The target is the bacterial gliding motility protein GldC: MKKSEIRFSIALDDQKVPEAISWTATDAGPDIHFAKAINVAIWDRDQDGTMKIDLWTKDMPIDAMKYFVVDNIGAMAETIMTATNDVVMATKMRDLCRALTDHIDEENNKQK

The starting antibody Fv, with its heavy chain (HC) and light chain (LC) each numbered sequentially: VH: QVQLQESGPGLVKPSQTLSLTCSFSGFSSSTSAMGVGWIRQPSGKGLEWLAYIQLFNVKDYNPSLKSRLTISKDTSKNQVSLKITSVTAADTAVYFCARDGKGGGFYWGQGTLVTVSS VL: DIQMTQSTSSLSASVGDRVTITCRASQRFYHKFAWYQQKPGKAVKLLIYYRLNLQSGVPSRFSGSGSGTDYTLTISSLQQEDFATYFCQQRDYLPWTFGQGTKLEIK

All complexes described here are computed models, and the binding outcomes drawn from them are predictions rather than measurements.

## Mutant 1: HC S29M

HC S29M is expected to reduce affinity sharply relative to the starting design. This CDR-H1 serine only grazes target D31 and H33. With methionine, the model settles on no reliable binding pose, so there are no new contacts to interpret. The site may have little room for a long side chain. The starting sequence remains the working design.

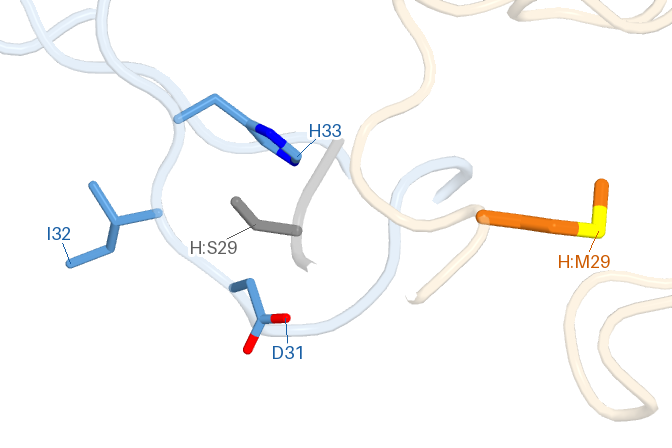
HC S29M is laid onto the earlier design's pose near target D31, I32 and H33, with the old side chain in gray, the new one in orange and target residues in blue. These views use one predicted model apiece and draw its polar contacts as dashes; some don't hold up in repeat predictions, and the text doesn't count them.

## Mutant 2: HC Q54K

In CDR-H2, HC Q54K is expected to enhance affinity, and it is carried into the working design. Both glutamine and lysine make only marginal contact with target D27, while LC R28 stops resting against target R98. These contacts do not explain the gain, though a positive charge might attract the aspartate from a distance.

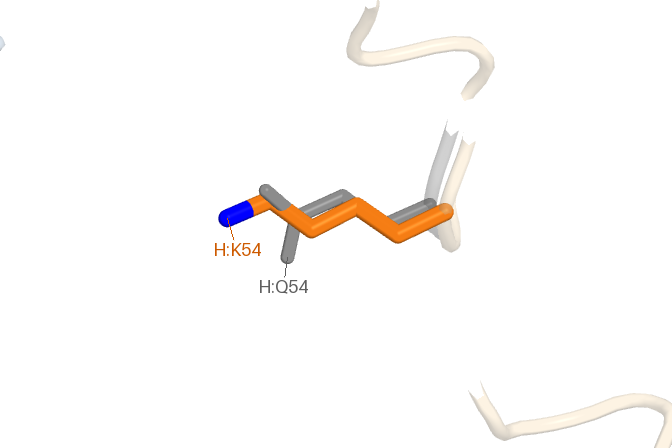
HC Q54K is shown with no target residue near enough to be drawn.

## Mutant 3: LC Y30W

LC Y30W leaves predicted affinity about the same. The CDR-L1 tyrosine lies against V70, C97 and R98 on the target's helices. Tryptophan keeps the latter two and trades target V70 for R94, suggesting that either broad aromatic ring can cover this patch. The working design keeps tyrosine.

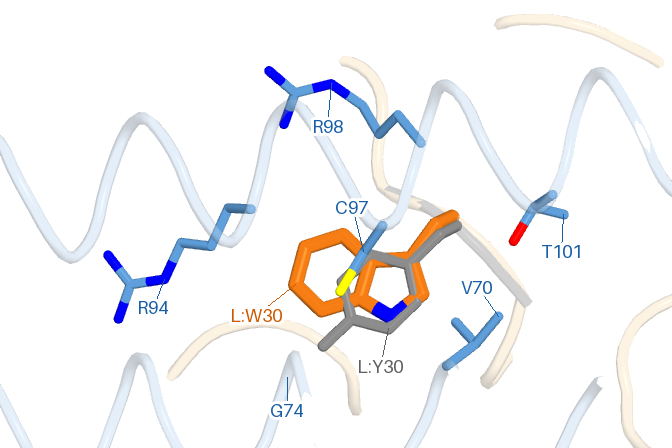
LC Y30W is shown among target V70, R94, C97 and R98.

## Mutant 4: LC Y93Q

Little change in affinity is expected from LC Y93Q, in CDR-L3. Tyrosine leans on target R94 and hydrogen-bonds to target R98. Glutamine keeps the first contact and loses the second, while LC R28 gains a backbone hydrogen bond to target R98. The tyrosine's bond may be dispensable, or the new one may compensate. The mutation is not kept.

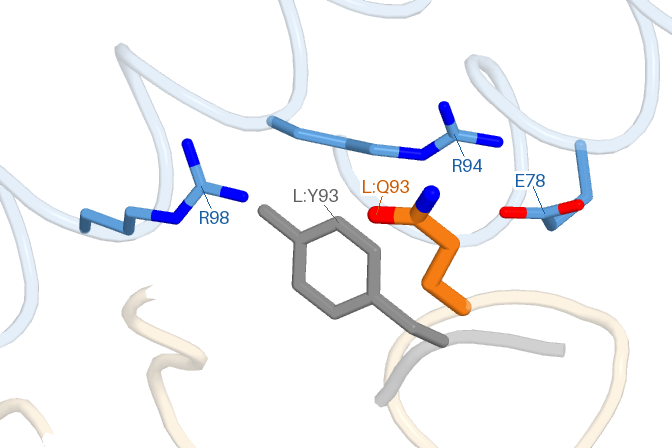
LC Y93Q appears beside target E78, R94 and R98.

## Mutant 5: LC Y30L

LC Y30L is expected to reduce affinity greatly, and the working design is unchanged. Tyrosine covers target V70, C97 and R98, whereas the leucine mutant cannot be placed on the target with confidence. Since tryptophan is tolerated here, hydrophobicity alone seems insufficient: a short, branched side chain probably cannot replace the flat face of a ring.

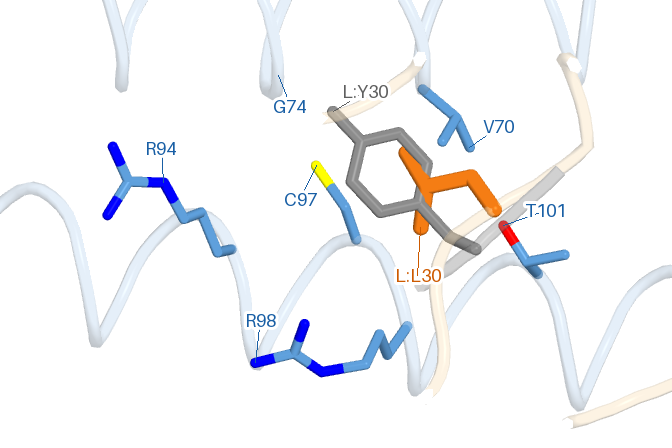
LC Y30L is shown with target V70, R94, C97 and R98.

## Mutant 6: HC S30T

With HC S30T, predicted affinity holds roughly steady. This CDR-H1 serine brushes target D31 and H33, and threonine brushes only the aspartate. Nearby, HC S32 loses its hydrogen bond to the backbone of target A28 at no evident cost, which suggests that this bond contributes little. Serine stays.

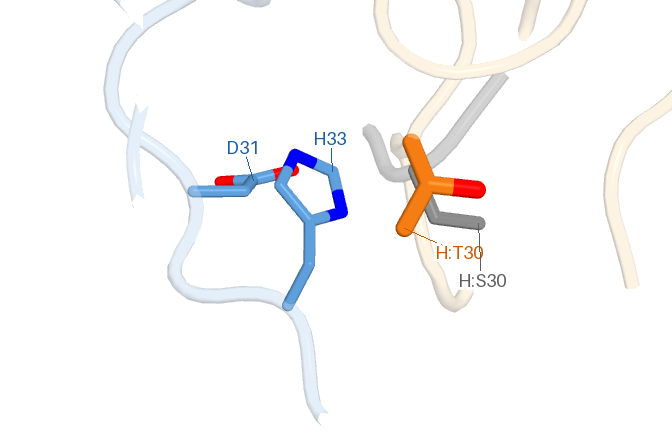
HC S30T appears next to target D31 and H33.

## Mutant 7: LC F29I

LC F29I is expected to make little difference to affinity and is set aside. The CDR-L1 phenylalanine scarcely reaches target R98, and isoleucine has no consistent target contact. Target R94 gains hydrogen bonds with LC Y30 and the backbone of LC D92, a reminder that extra bonds in a model need not improve the prediction.

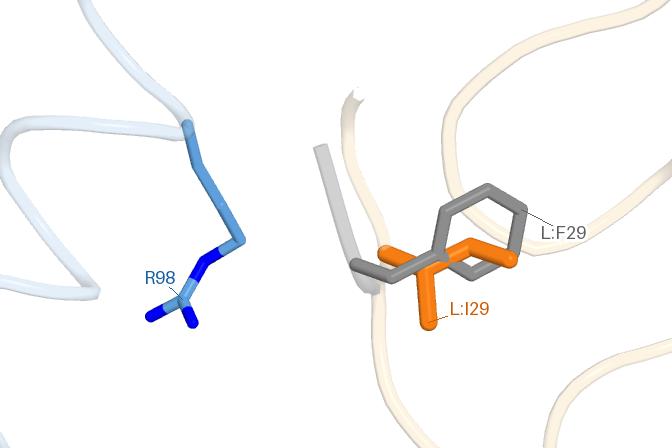
LC F29I is shown near target R98.

## Mutant 8: LC R28T, LC F29L and LC R51K

Together, LC R28T, LC F29L and LC R51K are expected to reduce affinity, so none is kept. In CDR-L1, LC T28 gives up the arginine's salt bridge to target D102, though it also removes a positive charge near target R98 and settles against that residue. LC L29 loses a faint contact with target R98, and LC Y30 gains a backbone hydrogen bond to target T101.

In CDR-L2, LC K51 preserves the salt bridge to target D105 but lacks the arginine's hydrogen bond to target Y67. The lost polar contacts are plausible causes, but no single mutation can be blamed.

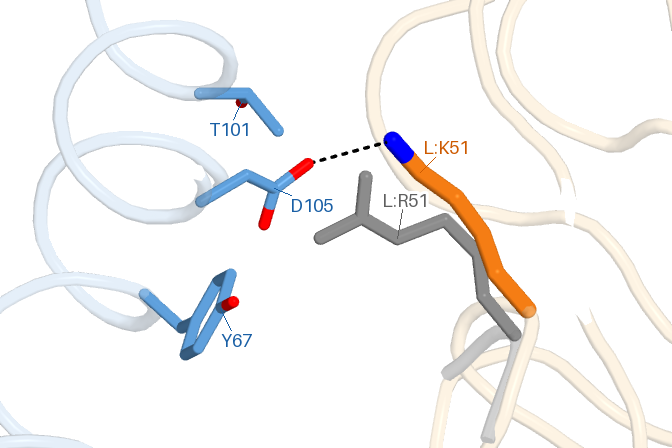
LC R51K is shown with target Y67, T101 and D105.

## Mutant 9: HC S29G

Predicted affinity is essentially unchanged by HC S29G. In the current working design, this serine hydrogen-bonds to target D31, which glycine merely skims. Removing the side chain is tolerated while lengthening it to methionine is not, so small size seems to matter more than the bond. The working design retains serine.

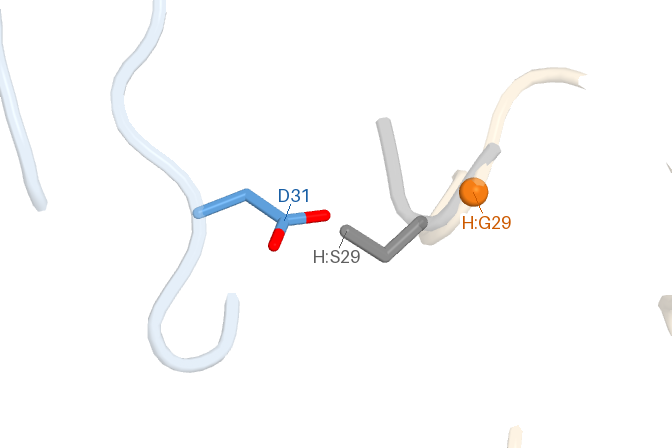
HC S29G appears beside target D31.

## Mutant 10: HC L55D, LC R28S and LC Y30R

The combination of HC L55D, LC R28S and LC Y30R is expected to reduce affinity and is dropped. In CDR-H2, HC L55 nestles against target W23, D27 and A28. Aspartate hardly reaches them, and its charge is probably a poor match for a partly nonpolar, partly acidic patch. LC S28 contacts target R98 but forfeits the salt bridge to target D102.

LC R30 keeps target V70 and C97, leaves R98, and reaches G74 and D71, forming a salt bridge with the latter. Target D71 also gains contact with LC H31, but loses its hydrogen bond to LC Y50 and lies close to the like-charged LC D92. LC Y93 loses its bond to target R98. The new salt bridge apparently cannot offset these changes, whose separate costs are unknown.

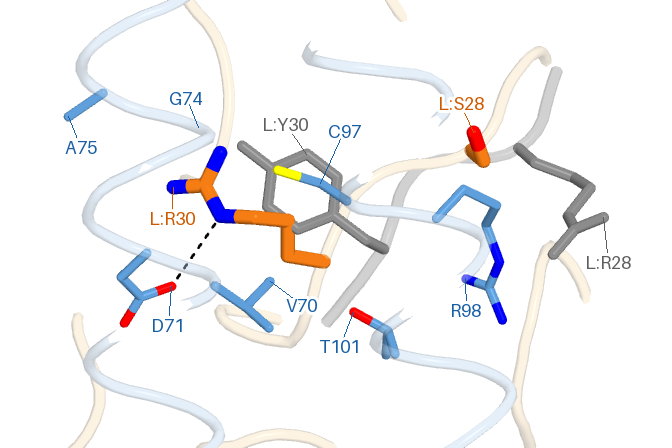
LC Y30R and LC R28S are shown with target V70, D71, G74, C97 and R98.

## Mutant 11: LC L94Y

LC L94Y, in CDR-L3, is expected to be roughly neutral for affinity. Leucine and tyrosine both rest against target E78, and the added ring and hydroxyl find no further partner. The position appears to accept extra bulk without profiting from it, and leucine stays.

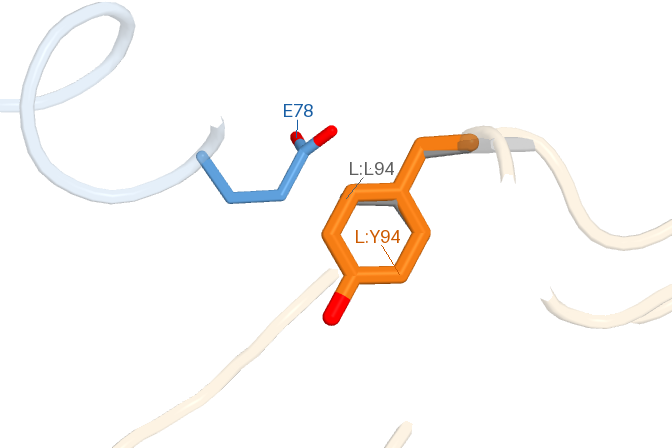
LC L94Y appears next to target E78.

## Mutant 12: HC S32F, LC H31L and LC Y93D

Introduced together, HC S32F, LC H31L and LC Y93D are expected to enhance affinity, and all three enter the working design. In CDR-H1, HC F32 stays against target A28 but loses the serine's hydrogen bond to its backbone. In CDR-L1, LC L31 keeps the histidine's contacts with target Y67 and V70 while dropping a hydrogen bond to target D71. LC D93 replaces the tyrosine's contacts with a salt bridge to target R94.

Elsewhere, LC R28 again meets target R98, and LC Y50 in CDR-L2 now lies against target Y67. Nonpolar side chains may suit the surfaces facing HC 32 and LC 31, but this mutant alone cannot apportion the credit.

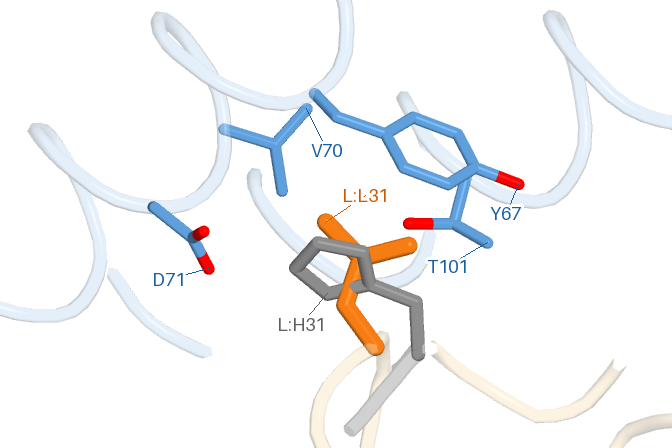
LC H31L is shown among target Y67, V70, D71 and T101.

## Mutant 13: LC Y30M

LC Y30M is expected to reduce affinity, so tyrosine remains. It now spans target V70, G74, C97 and R98, with a backbone hydrogen bond to target T101. Methionine picks up target R94 but loses V70, R98 and the T101 bond, while LC R28 gains a backbone hydrogen bond to target R98. Read alongside leucine and tryptophan, this points to a preference for an aromatic ring.

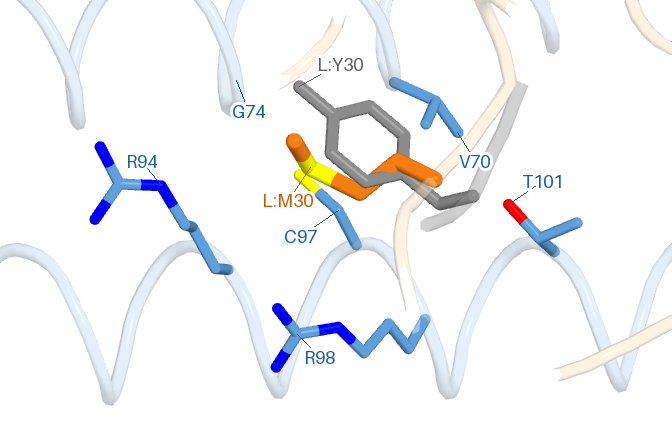
LC Y30M is shown with target V70, G74, R94, C97, R98 and T101.

## Mutant 14: LC R51N

Reduced affinity is expected for LC R51N, which is not kept. Arginine forms a salt bridge with target D105 and a hydrogen bond with target Y67, whereas the shorter, neutral asparagine makes no lasting contact. Target D71 also changes partners, losing its bond to LC Y50 while gaining contact with LC L31 and a salt bridge to LC K32. The arginine's reach and charge probably outweigh those gains.

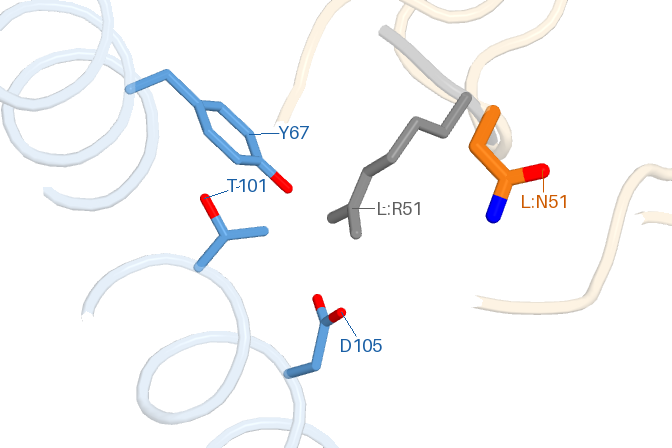
LC R51N appears near target Y67, T101 and D105.

## Mutant 15: LC L31R

LC L31R is expected to reduce affinity substantially. Leucine sits against target Y67 and V70. Arginine keeps the former but leaves the valine, forming a salt bridge with target D71, and LC Y50 loses its packing against target Y67. A long, charged side chain likely disrupts this nonpolar cluster by more than the ion pair repays. The working design keeps leucine.

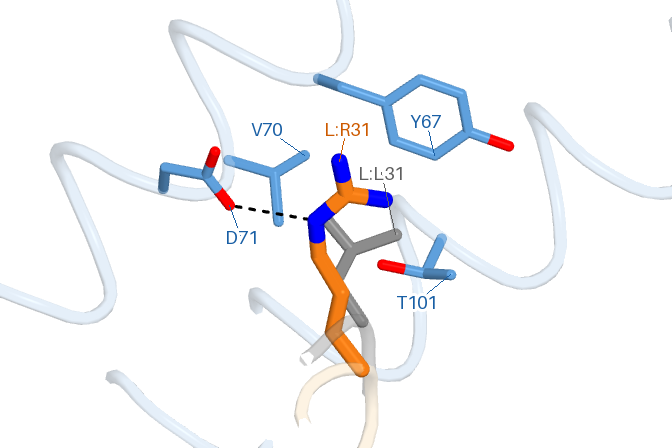
LC L31R is shown among target Y67, V70, D71 and T101.

## Mutant 16: LC D93Y

LC D93Y restores the original tyrosine and is expected to enhance affinity, so it joins the working design. The salt bridge to target R94 gives way to packing against that arginine and a hydrogen bond to target R98. Glutamine packs there too and roughly matches tyrosine in mutant 4, so covering target R94 may matter more than pairing with its charge. The reversal also implies that the gain in mutant 12 comes from HC S32F, LC H31L or both.

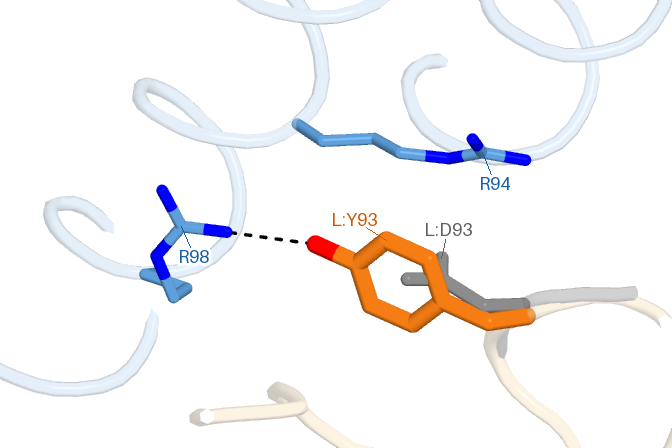
LC D93Y appears beside target R94 and R98.

## The resulting design

Mutant 16 is the best design overall: VH: QVQLQESGPGLVKPSQTLSLTCSFSGFSSSTFAMGVGWIRQPSGKGLEWLAYIKLFNVKDYNPSLKSRLTISKDTSKNQVSLKITSVTAADTAVYFCARDGKGGGFYWGQGTLVTVSS VL: DIQMTQSTSSLSASVGDRVTITCRASQRFYLKFAWYQQKPGKAVKLLIYYRLNLQSGVPSRFSGSGSGTDYTLTISSLQQEDFATYFCQQRDYLPWTFGQGTKLEIK

It differs from the start by HC Q54K, HC S32F and LC H31L. Together these are expected to enhance affinity greatly, although the modeled interface carries only moderate confidence.

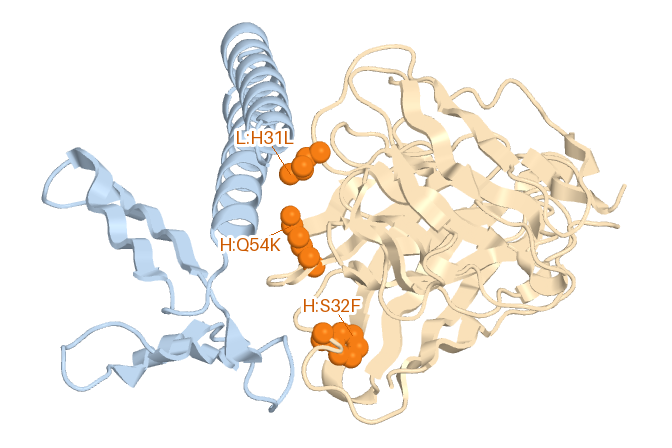
The whole final complex shows the target in pale blue and the binder in pale orange, with side chains that differ from the start as orange spheres.

## What GldC wants from a binder

On the target's helices, the predictions favor an aromatic ring at LC 30, over target C97 and R98, and a neutral residue at LC 93, such as tyrosine, that lies along target R94. They favor leucine over arginine at LC 31, against target Y67 and V70, and arginine at LC 51, reaching target D105 and Y67. LC R28 pairs with target D102 and LC Y50 bonds to target D71, though neither is tested alone.

On the strands and loops, they favor a small residue at HC 29 and lysine at HC 54. The best design also sets nonpolar side chains here: HC F32 on target A28, HC A33 and HC L55 on target W23, and HC F56 on target S4 and I6. Their individual contributions are unresolved.

The predictions argue against methionine at HC 29, losing the ring at LC 30, and a short, neutral residue at LC 51. They also disfavor giving up packing to gain a salt bridge, as arginine does at LC 31 and aspartate at LC 93.